Gripping a patch of helices and loops that mixes aromatic rings with acids and bases is a problem in two kinds of chemistry. A binder has to cover the greasy parts while finding partners for any charges it buries. Here the patch belongs to a DUF2218 domain-containing protein from Pseudomonas, and the binder is a nanobody. All structures and binding effects below are computed, not measured, and may be mistaken.

Target sequence: MFNCHADIAMTAPSRCLRRLCRHWSHKFQVRFDETSAHIPFDPAVCELLVIEGGLRATLQSPDRDELVELQAVVVDHLQRMAGEPLQVEWRE

Starting nanobody: QVQLQESGGGLVQAGGSLRLSCAASGGTLDILRMAWFRQAPGKAREFAAGIKVAIDIADYEDSVKGRFTISRDNAKNTMYLQMNSLKPEDTAVYYCAAELIGPNRYMRDESSYQYWGKGTQVTVSS

Predicted complex (target, then binder):
């Protein structure tokens, strides 16, 4: 199992989380509230948590190549939902 | 919904070149991969080339590697297939396909792709 996380600064993290979760609820069994989200890409999982000044994103996958691809997908979607450029550094 | 429109097919002599285009429209935000599949007369449809949209990494079937180049114009949501050194064996209908993010994520697997163009004929004469 491969894991990574990033703390991502943004202006309105709860709004961004809600917009993303509504977008992906059509495709995945997303569970979310105002501060947290669980997005099952299956077998990969993405979790989001509202933190001070931004969002904490975590990803896990049994496949490292899938993890790298989903890192880019998650950042692209978060940027579009936040409406601003994001600085993201994934850590293991 | 995603809609795909191919163009650029035609008749060319062996050794020649063609450039195929696939324009994507509609709900393109979730496109994970785009690919070209081809179907020669009397054969099953087969993967030819594909690209991981988010990280711009291409994959090629062995028989086209080094001759075909896939690329994208992100601003236009358009994928291209540059086909060089064409052979009569490359004669086929070429289909553009798009895979949205979802549970089955294998680039070469035809069943991973939810949206398909109508296809464009490529004919290579000897």
């Amino acid at each position: 199992m491969f894991n990574c996380h990033a703390d991502i600064a943004m202006t309105a993290p709860s709004r961004c989380l809600r917009r993303l979760c509504r977008h992906w609820s059509h495709k995945f069994q997303v569970r979310f509230d105002e501060t947290s989200a669980h997005i099952p890409f299956d077998p990969a999982v993405c979790e989001l948590l509202v933190i001070e000044g931004g969002l904490r994103a975590t990803l896990q996958s049994p496949d490292r190549d899938e993890l790298v691809e989903l890192q880019a997908v998650v950042v692209d979607h978060l940027q579009r939902m936040a409406g601003e450029p994001l600085q993201v550094e994934w850590r293991e | 919904q995603v809609q795909l429109q191919e163009s650029g097919g035609g008749l060319v002599q062996a050794g020649g070149s063609l450039r195929l285009s696939c324009a994507a429209s509609g709900g393109t935000l979730d496109i994970l991969r785009m690919a070209w599949f081809r179907q020669a007369p009397g054969k099953a449809r087969e993967f030819a080339a594909g690209i991981k949209v988010a990280i711009d990494i291409a994959d090629y079937e062995d028989s086209v590697k080094g001759r075909f180049t896939i690329s994208r114009d992100n601003a236009k949501n358009t994928m291209y297939l540059q086909m060089n050194s064409l052979k009569p064996e490359d004669t086929a209908v070429y289909y553009c396909a798009a895979e949205l993010i979802g549970p089955n994520r294998y680039m070469r697997d035809e069943s991973s792709y939810q949206y398909w163009g109508k296809g464009t004929q490529v004919t290579v004469s000897s």

Residues are numbered sequentially along each chain, without an antibody numbering scheme. Each variant is built on and compared with the parent, the best design up to that point.

## Variant 1: D30G

D30, in the binder's CDR1 loop, hydrogen-bonds to target H23 and H77 and rests against H23 and K27. The predicted binding outcome for D30G is a wash, so the parent stays. Glycine only grazes target D76 and H77, but binder I55 picks up target D65, and binder I101 gains a backbone hydrogen bond with target K27. These may offset the lost bonds.

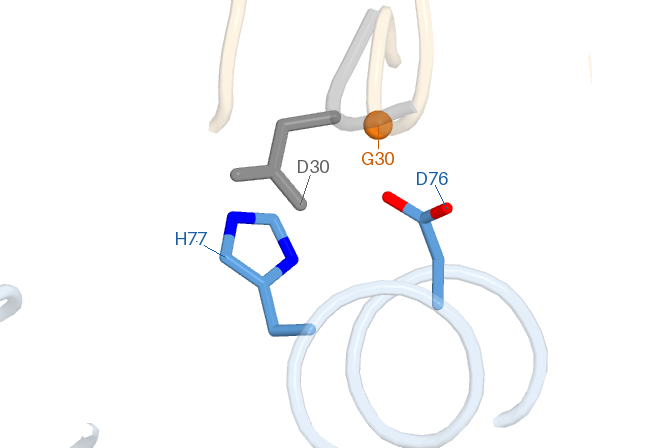
D30G near target D76 and H77, with the old binder laid onto the new pose (old side chain gray, new orange, target blue). Only one of the repeated predictions is pictured each time, with dashes for its possible hydrogen bonds; a bond that most other predictions lack is treated as absent in the text.

## Variant 2: R105H

R105, in the binder's CDR3, hydrogen-bonds to the backbone of target F41 and D42, lies against F41 and forms a salt bridge with E66. With R105H in place, predicted binding is weaker than the parent's. No reliable pose emerges, but histidine, shorter and mostly neutral, probably cannot do all of arginine's jobs.

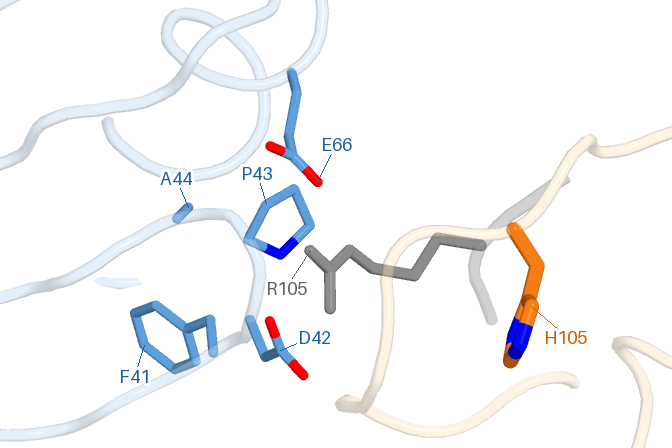
R105H overlaid on the parent's pose, near target F41, D42 and E66.

## Variant 3: R33K and I101V

Binder R33, in CDR1, forms a salt bridge with target E69, while I101, in CDR3, nestles against target W24, F28, F41 and V73. The binder with R33K and I101V is predicted to underperform the parent. Its placement is uncertain, and although both replacements are conservative, either could be responsible.

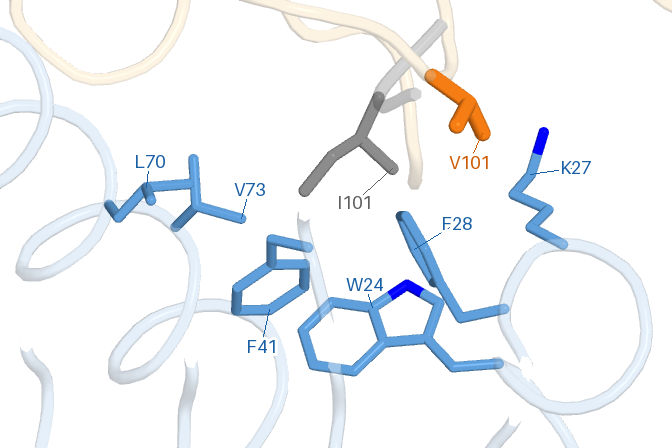
I101V overlaid on the parent's pose, among target W24, F28, F41 and V73.

## Variant 4: L32N

The binder's L32, in CDR1, leans on target E69. Once L32N is in the sequence, affinity is expected to be lower. The new contacts are unresolved, but a polar amide may be a poor cover for the carbon stretch of the glutamate side chain.

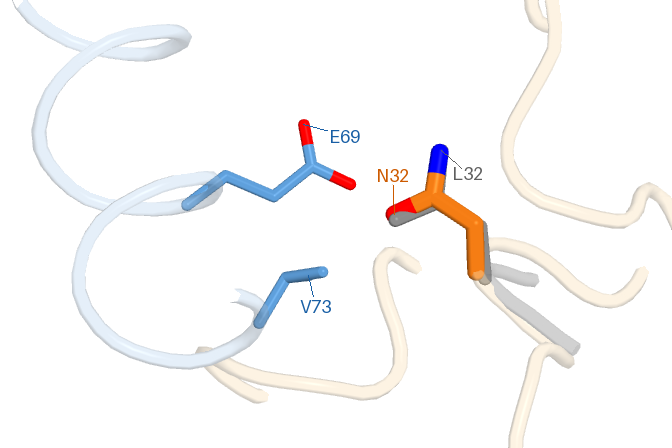
L32N beside target E69 and V73.

## Variant 5: I101V and R105G

These replacements alter binder I101, on the target's aromatic cluster, and R105, which reaches target F41, D42 and E66. According to the prediction, the pair makes the binder worse at holding the target. There is no dependable pose. Valine trims a carbon and glycine removes a whole side chain, and their effects cannot be separated.

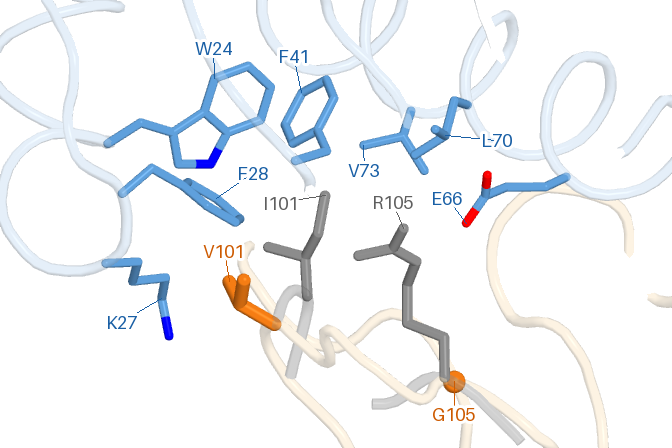
I101V and R105G overlaid on the parent's pose, with target W24, F28, F41 and E66.

## Variant 6: K52W

K52, in the binder's CDR2, lies against target E69. Variant K52W, modelled against the target, shows a loss in affinity, with no clear binding position. Tryptophan may be too bulky, or the acidic surface may favor lysine's positive charge.

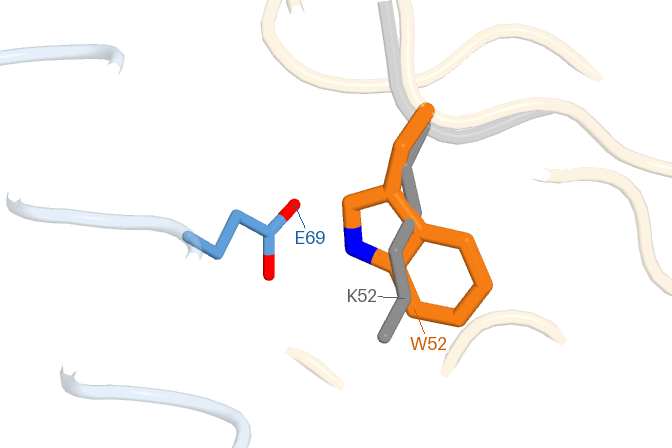
K52W overlaid on the parent's pose, beside target E69.

## Variant 7: L100F

Binder L100, in CDR3, just brushes target K27. For L100F, the computed outcome is a draw, and the parent is kept. The ring does settle against K27, but covering a flexible lysine apparently earns little.

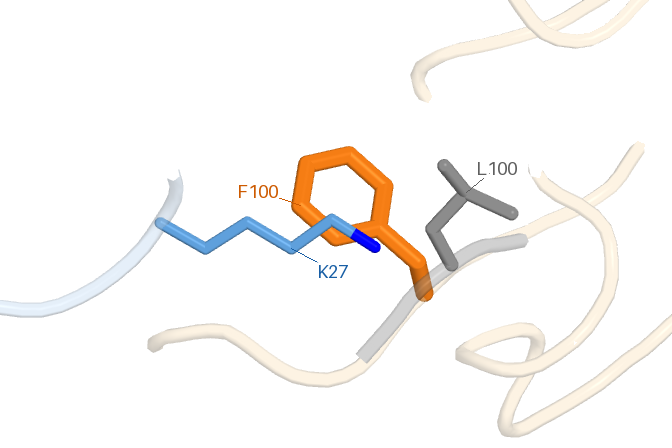
L100F beside target K27.

## Variant 8: L29M and I101V

Binder L29, in CDR1, sits against target H77 and R80, and I101 meets the aromatic cluster. With L29M and I101V in place, modelled binding is weaker than the parent's, and the pose is unsettled. Every variant containing I101V has lost so far, which casts suspicion on valine without isolating it.

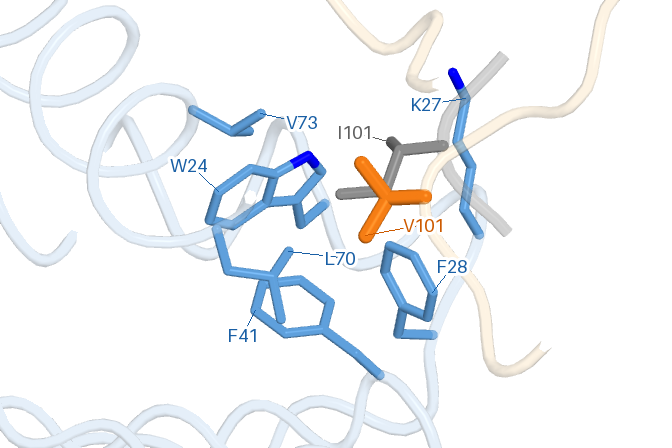
I101V among target W24, F28, F41 and V73.

## Variant 9: K52N

This replacement swaps the binder lysine lying against target E69 for a small neutral amide. The K52N binder is predicted to fall short of the parent. No trustworthy pose shows why, but bulk cannot explain both this result and tryptophan's. Lysine's charge or flexible reach is the likelier common factor.

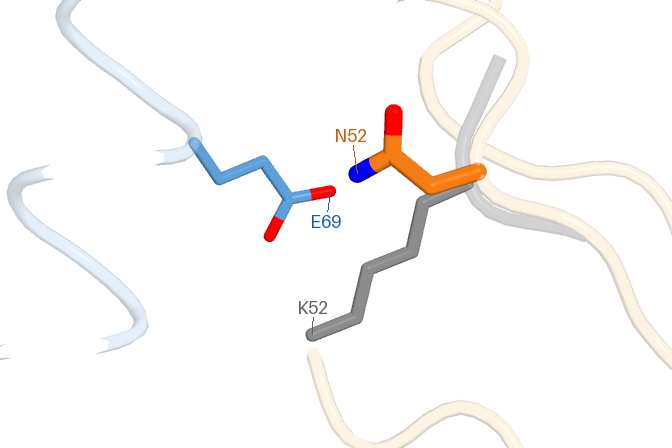
K52N overlaid on the parent's pose, beside target E69.

## Variant 10: G102E

G102, in the binder's CDR3, lightly touches target F28 and F41. Once G102E is introduced, computed affinity is lower. The geometry is uncertain. A carboxylate may be unwelcome beside these rings, or the loop may need glycine's backbone freedom.

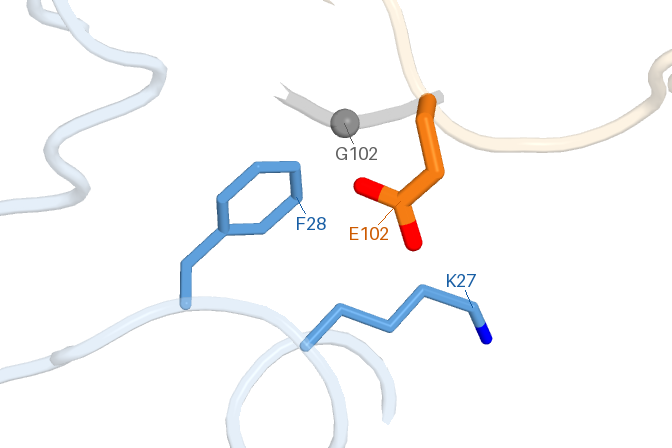
G102E near target K27 and F28.

## Variant 11: K52D and G102A

Binder K52 rests on target E69, and G102 skims target F28 and F41. The prediction is that K52D with G102A leaves the binder worse at holding the target. Aspartate could repel E69 and alanine could crowd the loop, but there is no firm pose, and neither can be blamed alone.

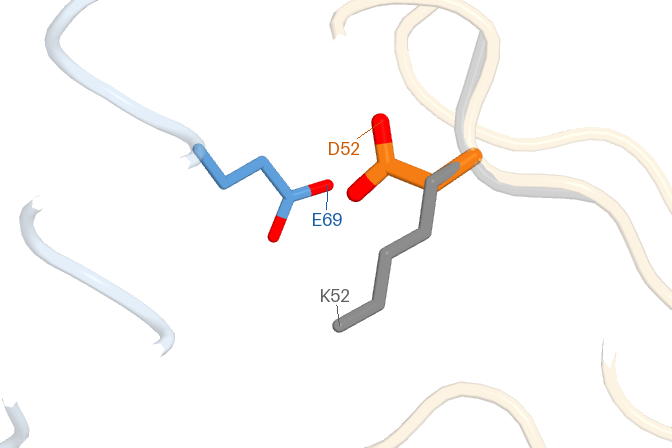
K52D overlaid on the parent's pose, beside target E69.

## Variant 12: R33S and G102D

Binder R33 supplies the salt bridge to target E69, while G102 borders the two target phenylalanines. The variant with R33S and G102D shows a predicted loss in affinity and no convincing pose. Serine may fall short of E69, and aspartate may share glutamate's trouble at position 102.

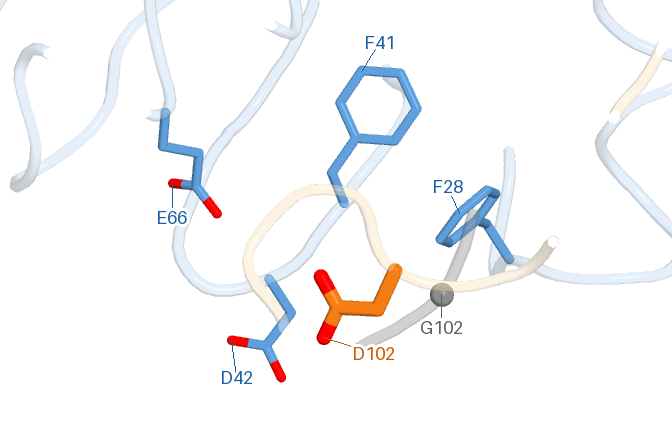
G102D overlaid on the parent's pose, near target F28, F41, D42 and E66.

## Variant 13: L29M and N104K

Binder L29 contacts target H77 and R80, whereas N104, in CDR3, has no lasting contact with the target. The predicted outcome for L29M with N104K is a gain, and this becomes the parent, with both replacements carried forward.

M29 keeps both contacts and adds target M81, while K104 also finds no steady partner. Methionine's longer reach is a tempting explanation, but the lysine could act through overall charge or loop shape, so the credit belongs to the pair.

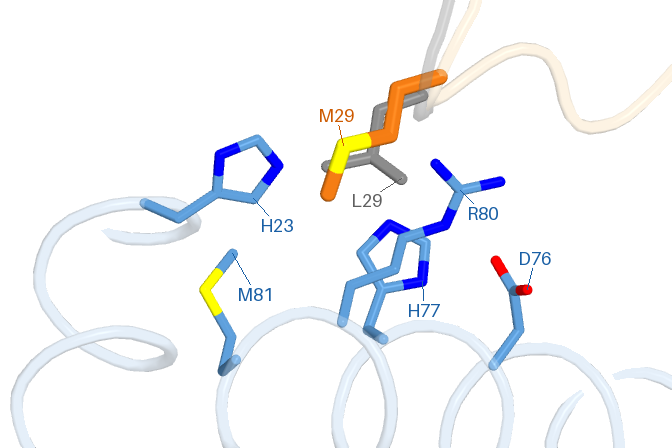
L29M near target H77, R80 and M81.

## Variant 14: L32F and G102N

In the new parent, binder L32 still leans on target E69 and G102 still grazes F28 and F41. With L32F and G102N in place, predicted binding is far weaker, and no credible pose is found. Both residues grow, so crowding at either position is plausible.

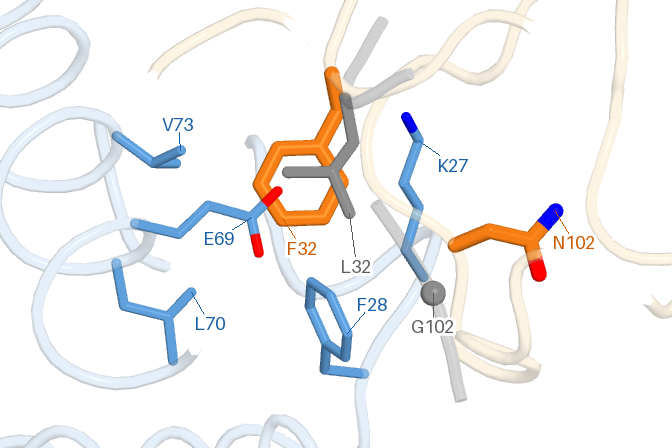
L32F and G102N with target F28, E69 and V73.

## Variant 15: L32A

Here the binder's leucine against target E69 shrinks to a methyl side chain. The L32A binder is expected to underperform the parent, with its contacts undetermined. Alongside L32N, this suggests that the position needs enough nonpolar bulk to fill its space.

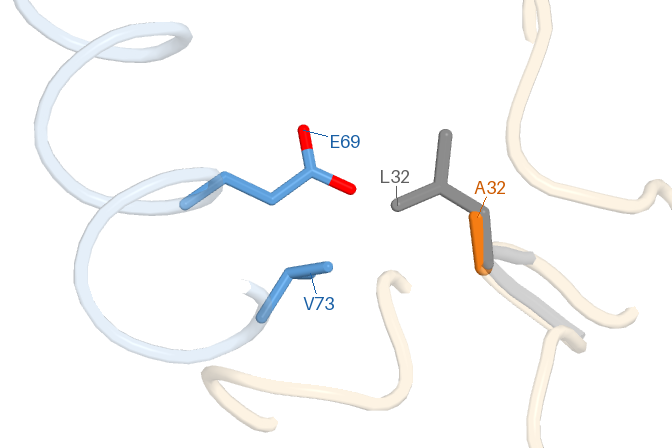
L32A beside target E69 and V73.

## Variant 16: I101V

In this parent, binder I101 lies against target F28 and F41. With I101V as the only replacement, modelled affinity is lower. The pose is again doubtful, but valine is now isolated as a liability, perhaps because one carbon less loosens the fit against the rings. That could account for part of the losses in variants 3, 5 and 8.

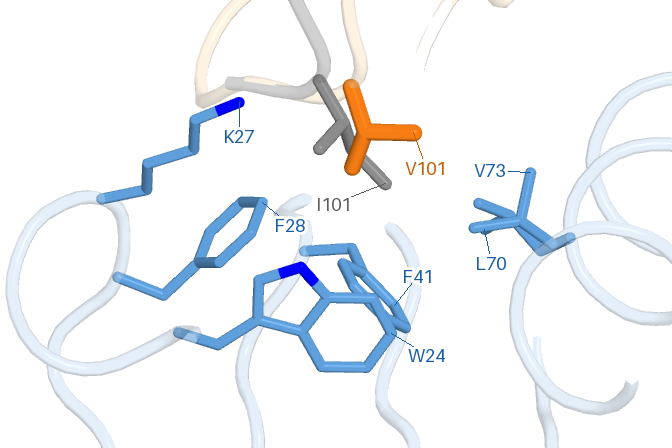
I101V near target F28, F41 and V73.

## Variant 17: R33L

Binder R33 still pairs its charge with target E69. According to the prediction, R33L makes the binder far worse at holding the target. No pose can be trusted, but leucine offers no hydrogen bond and may leave the carboxylate covered without a partner.

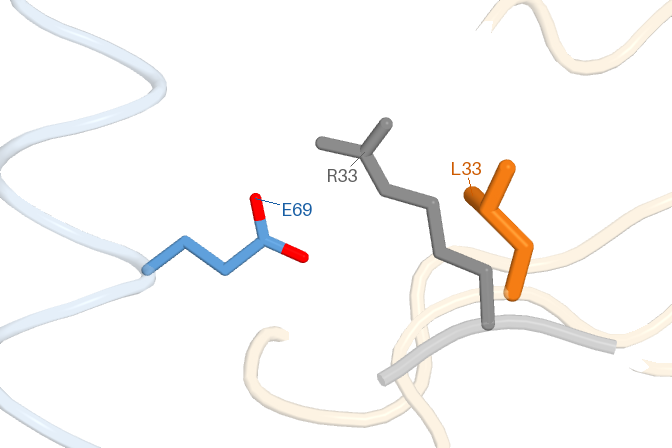
R33L beside target E69.

## Variant 18: R33H

The binder arginine that bridges to target E69 now becomes histidine. Variant R33H shows a large predicted gain in affinity and becomes the parent.

H33 hydrogen-bonds to E69 in place of the salt bridge, so a full positive charge seems unnecessary. A compact ring may present its donor with less flexibility to give up than arginine, while leucine has no donor at all. The contact alone does not explain the size of the gain.

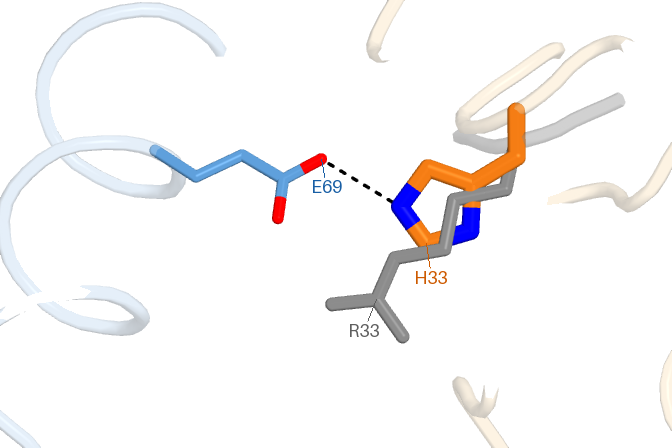
R33H beside target E69.

## The design and its target

The best design overall carries L29M, R33H and N104K. It is predicted to bind far better than the starting nanobody, with moderate confidence in the modelled interface.

Final nanobody: QVQLQESGGGLVQAGGSLRLSCAASGGTMDILHMAWFRQAPGKAREFAAGIKVAIDIADYEDSVKGRFTISRDNAKNTMYLQMNSLKPEDTAVYYCAAELIGPKRYMRDESSYQYWGKGTQVTVSS

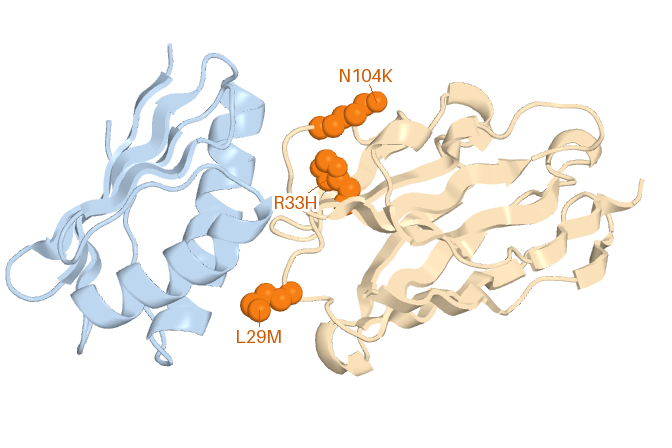
The final complex, with the target pale blue, the binder pale orange and side chains that differ from the start as orange spheres.

Around target E69, the predictions favor a hydrogen-bonding histidine at binder position 33, leucine at 32 and lysine at 52. They disfavor leucine at 33, alanine or asparagine at 32, and tryptophan or asparagine at 52. Binder I55 also touches E69, and A54 meets target A72 and V73, though neither is varied here.

At target F28 and F41, the predictions favor isoleucine over valine at binder position 101, and arginine at 105 to reach both the target backbone and E66. Glycine is the safest choice at 102: every variant replacing it loses, although only glutamate is tried alone.

Near target H23, H77 and R80, they favor methionine at binder position 29, with the caveat that its gain comes together with K104. Glycine at 30 and phenylalanine at 100 are tolerated without predicted benefit. Above all, the predictions favor keeping a polar partner for E69 and a close nonpolar fit against the two phenylalanines.